Fitting an antibody to a charged face of a VapC toxin

How does an antibody hold a surface where greasy side chains sit among charges and exposed backbone? It has to cover the nonpolar parts while giving each buried polar group a substitute for the water it loses. That is the problem at this site on a VapC family toxin, from a type II toxin-antitoxin system of the DPANN group.

Target sequence: MKQKYYLDTCIWRDYYENRSDKFRPLGEWALELLNLIIKNKDEILVSELVIKELGTEYSKGRIKDLFEINGVTILFIPTLQQQRFEAIKLSQKRKVHASDALHAVLARDNKAILVSRDNHFLELLDIVDVKKPEDLI

Starting antibody Fv: VH: QVQLVQSGAEVKKPGASVKVSCKASGYTFTKYKIHWVRQAPGQGLEWMGEIDPKDGITNYNEKFKSRVTMTRDTSTSTVYMELSSLRSEDTAVYYCARAEGRFSLDLWGQGTTVTVSS VL: DIQMTQSPSSLSASVGDRVTITCRASQGILNFLAWYQQKPGKAPKLLIYSASKLQTGVPSRFSGSGSGTDFTFTISSLQPEDIATYYCQQFYSRPYTFGQGTKLEIK

Structure prediction before any mutation:
Amino acid sequence: MKQKYYLDTCIWRDYYENRSDKFRPLGEWALELLNLIIKNKDEILVSELVIKELGTEYSKGRIKDLFEINGVTILFIPTLQQQRFEAIKLSQKRKVHASDALHAVLARDNKAILVSRDNHFLELLDIVDVKKPEDLI
Amino acid sequence: QVQLVQSGAEVKKPGASVKVSCKASGYTFTKYKIHWVRQAPGQGLEWMGEIDPKDGITNYNEKFKSRVTMTRDTSTSTVYMELSSLRSEDTAVYYCARAEGRFSLDLWGQGTTVTVSS
Amino acid sequence: DIQMTQSPSSLSASVGDRVTITCRASQGILNFLAWYQQKPGKAPKLLIYSASKLQTGVPSRFSGSGSGTDFTFTISSLQPEDIATYYCQQFYSRPYTFGQGTKLEIK
Repeated sequence: MKQKYYLDTCIWRDYYENRSDKFRPLGEWALELLNLIIKNKDEILVSELVIKELGTEYSKGRIKDLFEINGVTILFIPTLQQQRFEAIKLSQKRKVHASDALHAVLARDNKAILVSRDNHFLELLDIVDVKKPEDLI
Repeated sequence: QVQLVQSGAEVKKPGASVKVSCKASGYTFTKYKIHWVRQAPGQGLEWMGEIDPKDGITNYNEKFKSRVTMTRDTSTSTVYMELSSLRSEDTAVYYCARAEGRFSLDLWGQGTTVTVSS
Repeated sequence: DIQMTQSPSSLSASVGDRVTITCRASQGILNFLAWYQQKPGKAPKLLIYSASKLQTGVPSRFSGSGSGTDFTFTISSLQPEDIATYYCQQFYSRPYTFGQGTKLEIK
């Protein structure tokens, strides 16, 4: 069974810019995860929400280039109205931003590991499996 | 109109330092990393390092790490590369270049010739 | 560090010829490769990124292919203005190393 990964927007930015901070090679870790996904012939899921969030900083051309990675299977997944409603309720109940809740709902419903560094997902661990790139490689 | 303009040629003695400037115009300075690449006479291109103008974070080629410092001034849209303890083999043309993510250097400065001689 | 080896180091060709330059990486770099043209006394100019994608404004006679370790740059019909030195550069991991260059001359 192929493993599915849902990368949140910050992981895509880490990869695209090869980001680092003083102690952590964030972009290299994101690339290592992509290499593992390629090796295992696993899949990456991309939602409309991830594309929208990337669009706040990157042009359409850059986003297109970002998803054209040799050897990676990228599946573009739809967002259903019922998922939007559930995300709103979850946001209110758990006091998390609605977008974070929608990422979690989309990853859960597609049986994907949500890849993120955002500590807000600690409020959603009962719903979705959340991992950092360095914890998967 | 989109361009990187570098400071002028420098002549230095061994042991001195040089600081080259690179001024960006025509685009949003903080959205693109700036890389530095040098080319010794008759030689190929050598990557020296990069700076993210948004936060000033740098990554240096280990070859230069002990002698190179890259900085930026967002108010003037300018990056600087300083190379200390100069040697004759540091004689080269020094280029700044704008990076398109981790995919290319899509815009280059005109180059700054640094000559190190006794 | 990832070593990038270009072949040939120099070549001469006639106008209208198909020209092929290769670049080999010392380890797999997926498609994180760019090709540059540098004319004498000038800064390099980006031609191709992501191994095969043509930069805006670059003539369609230029193309690139390959992934992993072996990459090819092609000029389909050589023009007089294509006299230059050509470089590949990998963007897979720091330091982002260049090939040693290929000097192209017209016969």

All structures and binding changes here are computational predictions, not experimental observations. H: and L: mark the antibody's heavy and light chains, each numbered sequentially, and residues without a prefix belong to the target. Each round makes swaps in the parent, the best design so far.

Q: Round 1 swaps R to G at position H:102, F to Y at H:103 and N to D at L:31. The arginine hydrogen-bonds to the backbone of Y15, Y16 and G27, the phenylalanine rests on Y16, and the asparagine meets N70. What happens?

A: This is expected to hurt badly, and the parent stays. No reliable bound arrangement emerges. Losing the arginine side chain is a plausible cause, though the swaps are not separated.

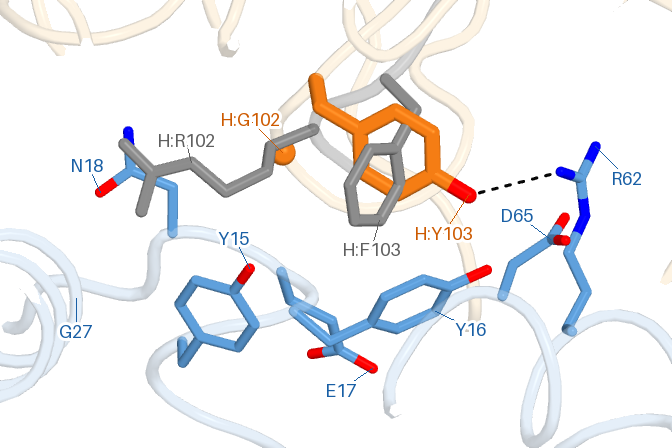
R to G at H:102 and F to Y at H:103 near Y15, Y16 and G27, with old side chains gray, new ones orange and target residues blue. These views use one predicted model apiece and draw its polar contacts as dashes; the text follows the consensus of the predictions, so the two can differ.

Q: Round 2 swaps D to N at position H:55, F to L at L:91 and S to R at L:93. None has a consistent target contact. Does changing them matter?

A: The set is expected to help and becomes the parent. H:Y32 leaves R62, but L:R93 forms salt bridges with E28 and E32 and leans on L31. Shedding negative charge and adding positive charge may suit this acidic surface.

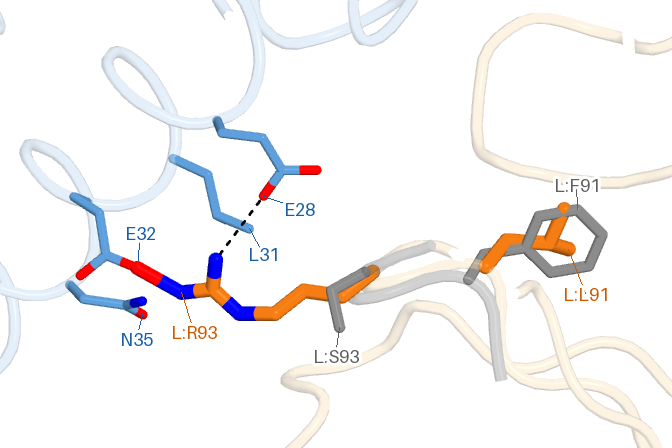
S to R at L:93 and F to L at L:91, with E28, L31 and E32.

Q: Round 3 swaps E to A at position H:100. The glutamate pairs with R62 and hydrogen-bonds to Y16. How does alanine fare?

A: Little change is expected, so the swap is dropped. The salt bridge goes, while alanine bonds to Y16 through its backbone. The charge pair may barely repay the cost of shedding water.

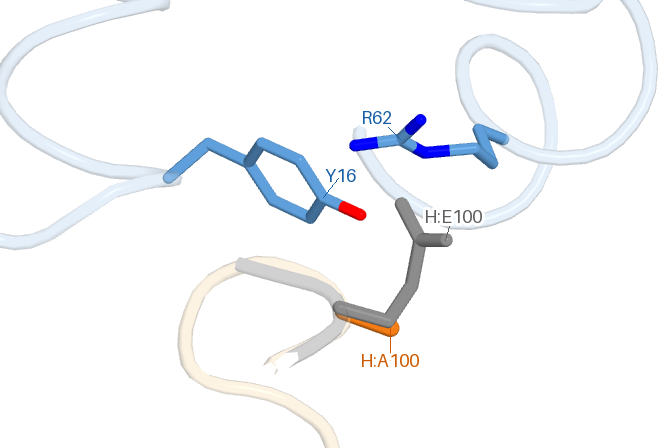
E to A at H:100, beside Y16 and R62.

Q: Round 4 swaps Y to H at position H:32, E to A at H:100 and S to G at H:104. Only the glutamate has steady partners, Y16 and R62. What about this combination?

A: It is expected to help, and all three carry forward. H:F103 now reaches R62, and H:R102 bonds to the G27 backbone. Since alanine alone is neutral, the other swaps probably contribute, perhaps by letting the heavy chain's third loop settle differently.

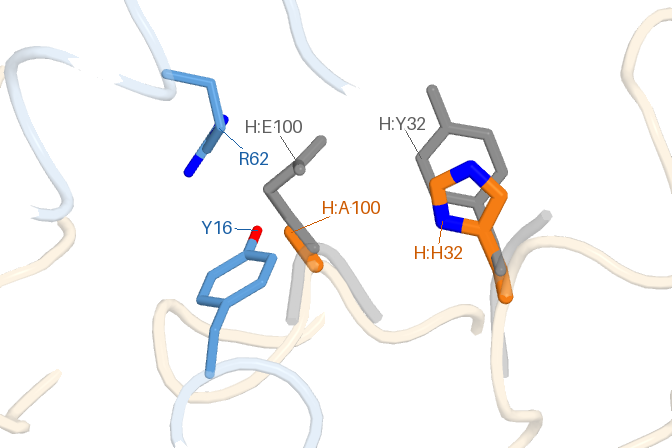
E to A at H:100 and Y to H at H:32, with Y16 and R62.

Q: Round 5 swaps A to Y at position H:100, F to L at H:103 and K to Y at L:53. Alanine bonds to Y16, phenylalanine covers Y16, R62 and D65, and lysine pairs with E68. What follows?

A: Predicted binding holds level, and the parent stays. The tyrosines hydrogen-bond to D65 and E68, but H:R102 loses its bonds to N18 and G27. Gains and losses may cancel.

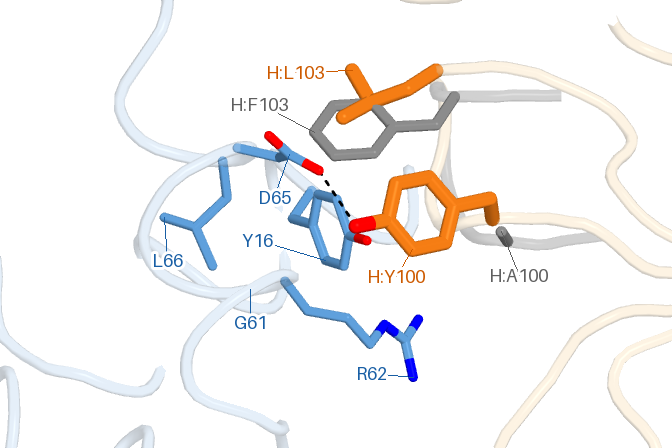
F to L at H:103 and A to Y at H:100, near Y16, R62 and D65.

Q: Round 6 swaps F to L at position L:32, where the ring lies against Y15. What does a smaller side chain do?

A: Leucine is expected to help, giving a new parent. It only grazes Y15, and L:L30 eases away from I38, so the contacts do not explain the gain.

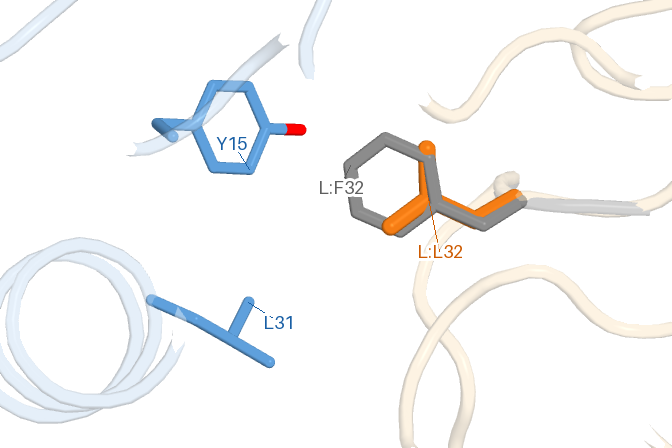
F to L at L:32, beside Y15 and L31.

Q: Round 7 swaps N to Y at position H:59, Y to V at L:92 and R to S at L:93. Asparagine brushes S20, tyrosine contacts L31 and N35, and arginine pairs with E32. Where does this land?

A: It is expected to be neutral and is not kept. H:Y59 rests on S20 and hydrogen-bonds to it, possibly offsetting the lost links to N35 and E32.

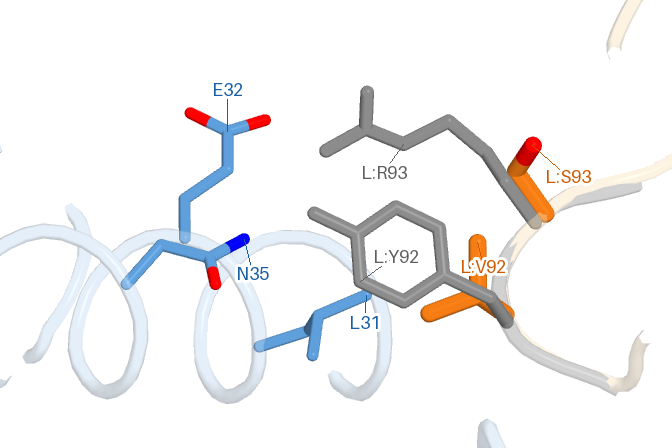
Y to V at L:92 and R to S at L:93, with L31, E32 and N35.

Q: Round 8 swaps K to D at position L:53, R to F at L:94 and Y to L at L:96. Lysine pairs with D65 and E68, arginine engages E28 and N18, and tyrosine bonds to N18. What is the effect?

A: No real change is expected, and the parent remains. Those polar links vanish, and L:D53 sits near like charges. The contacts leave this tolerance unexplained.

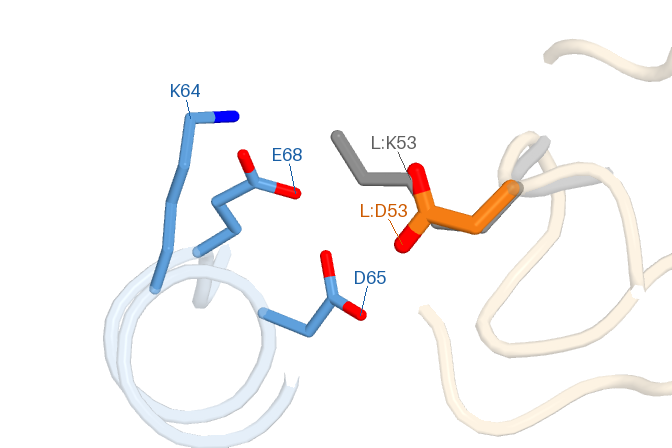
K to D at L:53, near D65 and E68.

Q: Round 9 swaps N to S at position H:55, which just skims S20. Does it register?

A: Predicted binding hardly moves, so asparagine stays. Serine finds no lasting partner, as might be expected at the rim of an interface.

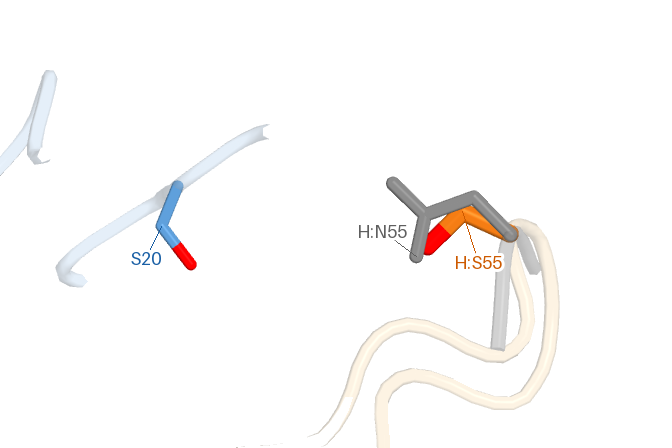
N to S at H:55, beside S20.

Q: Round 10 swaps G to A at position H:101, N to D at L:31 and K to Y at L:53. Glycine grazes Y16 and E17, asparagine bonds to the E68 backbone, and lysine pairs with D65 and E68. What results?

A: The trio is expected to hurt greatly and is discarded. H:A101 presses on Y16 while its neighbors lose bonds to Y16, N18 and G27. The added methyl may displace the loop, and L:D31 may be repelled by E68. L:Y53 bonds to E68, as it does in the neutral round 5.

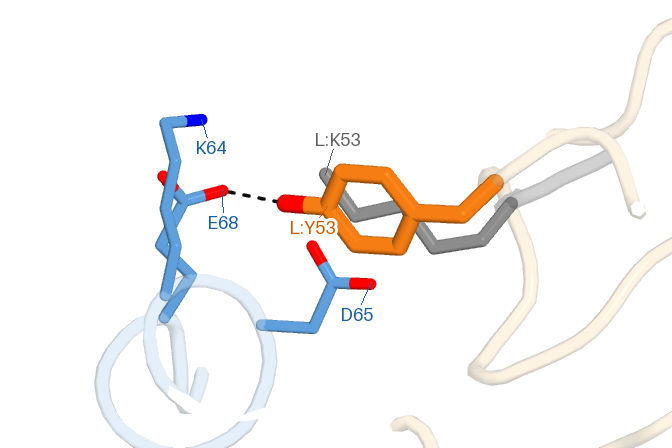
K to Y at L:53, near D65 and E68.

Q: Round 11 swaps N to E at position H:59, L to P at L:32 and Y to F at L:92. The first two lightly touch S20 and Y15, respectively, and tyrosine contacts L31 and N35. How does this go?

A: These swaps are expected to hurt severely, so none is kept. H:E59 bonds to S20, but L:F92 lacks the hydroxyl for N35, and L:N31 releases E68. Valine at L:92 is tolerated in round 7, so a likelier cause is proline distorting its loop, or the added negative charge.

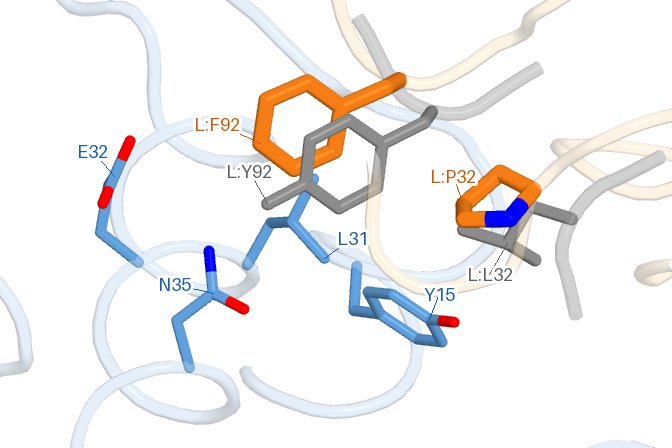
Y to F at L:92 and L to P at L:32, with Y15, L31 and N35.

Q: Round 12 swaps F to I at position H:103, N to K at L:31 and R to S at L:93. Phenylalanine spans Y16, R62 and D65, asparagine bonds to E68, and arginine pairs with E32. What changes?

A: The changes are expected to hurt, and the parent stands. H:I103 misses D65, L:K31 rests on N70 without the E68 bond, and L:S93 has no steady partner. H:R102 also loses G27, suggesting a disturbed heavy-chain loop.

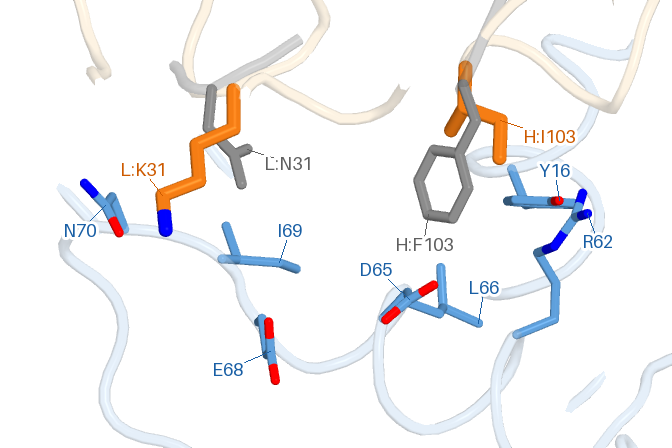
F to I at H:103 and N to K at L:31, with Y16, R62, D65, E68 and N70.

Q: Round 13 swaps only R to I at position L:93, the partner of E32. What is the verdict?

A: It is expected neither to help nor to hurt, and arginine stays. Isoleucine merely brushes L31. The salt bridge thus seems dispensable in this parent, a reason not to credit it with the gain in round 2.

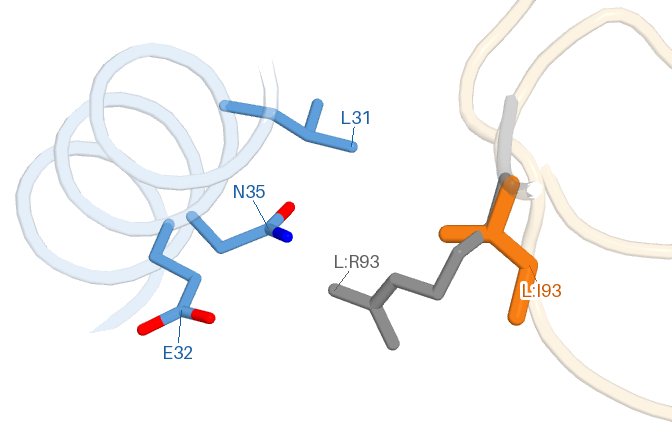
R to I at L:93, near L31 and E32.

Q: Round 14 swaps R to H at position H:102, N to Q at L:31 and Y to G at L:92. Arginine contacts Y15, Y16, N18, G27 and L31, asparagine bonds to E68, and tyrosine meets L31 and N35. How do the replacements do?

A: They are expected to hurt a great deal and are dropped. Histidine keeps the Y15 and Y16 backbone bonds but misses G27, glutamine turns to Y15, and glycine gives up N35. Histidine's shorter reach may be one of several costs.

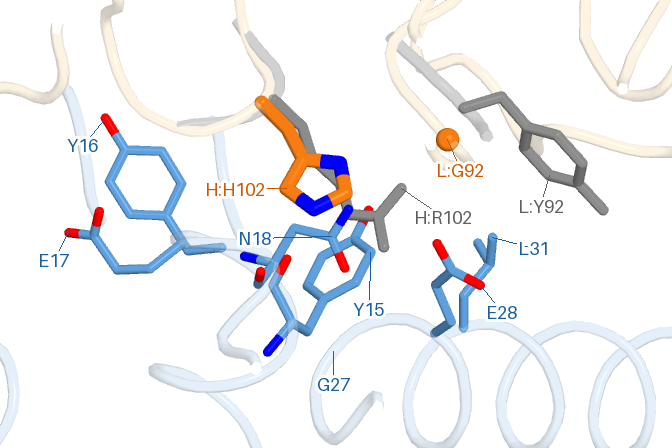
R to H at H:102 and Y to G at L:92, with Y15, Y16, N18, G27 and L31.

Q: Round 15 swaps L to F at position L:30, N to G at L:31 and Y to F at L:96. Leucine skims the patch around I38, asparagine bonds to E68, and tyrosine bonds to N18. What is the balance?

A: Overall this is expected to hurt, leaving the parent in place. L:F30 nestles among Y15, L31, L34, N35, I38 and I69, but the other swapped positions lose their hydrogen bonds. The extra packing apparently fails to compensate.

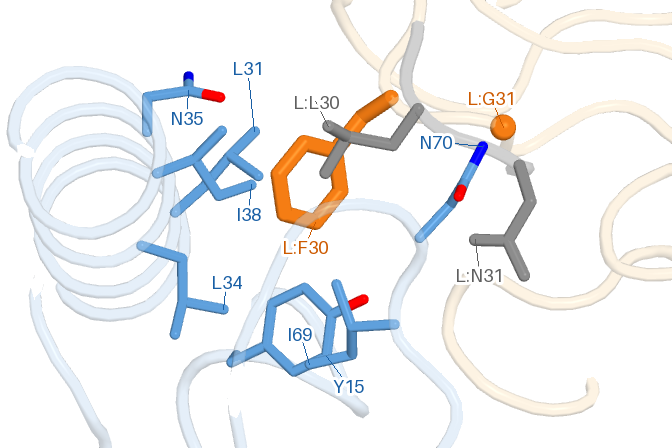
L to F at L:30 and N to G at L:31, with Y15, L34, I38, I69 and N70.

Q: Round 16 swaps K to Y at position H:33, which bonds to the backbone of E17 and N18. What does tyrosine bring?

A: Expected binding is about the same, and lysine stays. Tyrosine bonds to the S20 backbone instead, perhaps an even trade.

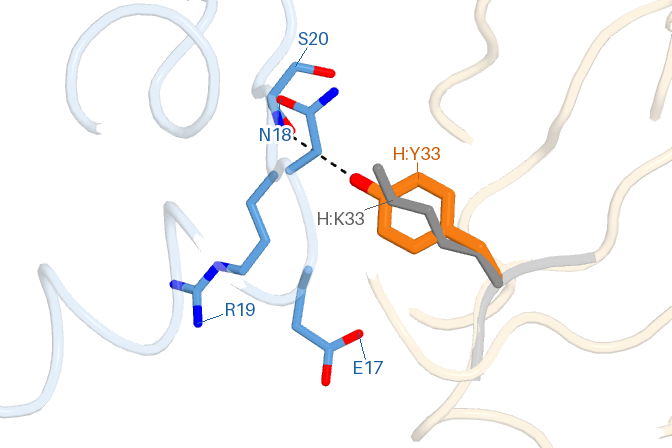
K to Y at H:33, beside E17, N18 and S20.

The best design is the parent from round 6, which combines the swaps of rounds 2, 4 and 6 and is predicted to bind far better than the start.

Final sequence: VH: QVQLVQSGAEVKKPGASVKVSCKASGYTFTKHKIHWVRQAPGQGLEWMGEIDPKNGITNYNEKFKSRVTMTRDTSTSTVYMELSSLRSEDTAVYYCARAAGRFGLDLWGQGTTVTVSS VL: DIQMTQSPSSLSASVGDRVTITCRASQGILNLLAWYQQKPGKAPKLLIYSASKLQTGVPSRFSGSGSGTDFTFTISSLQPEDIATYYCQQLYRRPYTFGQGTKLEIK

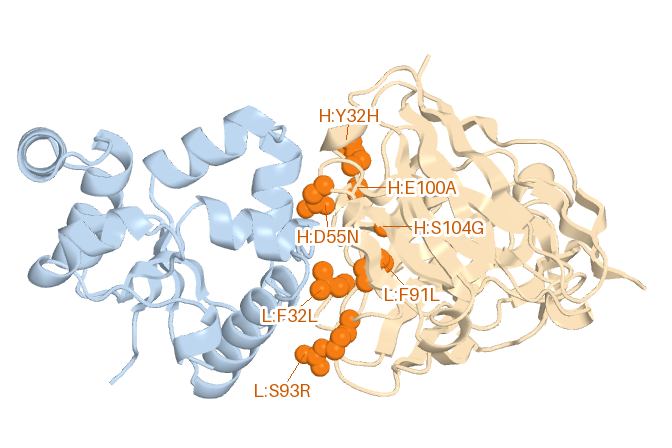
The final complex, with the target pale blue, the antibody pale orange and side chains that differ from the start as orange spheres.

What does this target want? The predictions favor a long hydrogen-bond donor, arginine, at H:102 to reach the backbone of Y15 and G27, and phenylalanine at H:103 across Y16, R62 and D65, though leucine passes in one combination. Small residues at H:100, H:101 and H:104 suit the surrounding loop. On the light chain, they favor leucine over phenylalanine at L:32, the only gain traced to a single swap, and asparagine at L:31 facing the E68 backbone. Every round that replaces this asparagine is expected to hurt, although none changes it alone.

H:K33, L:K53, L:Y92, L:R93, L:R94 and L:Y96 supply polar contacts that look more negotiable. With the caution that these swaps come in groups, the predictions argue against shortening H:102, enlarging H:101, putting proline at L:32, or trading the hydrogen bond at L:31 for more hydrophobic contact nearby.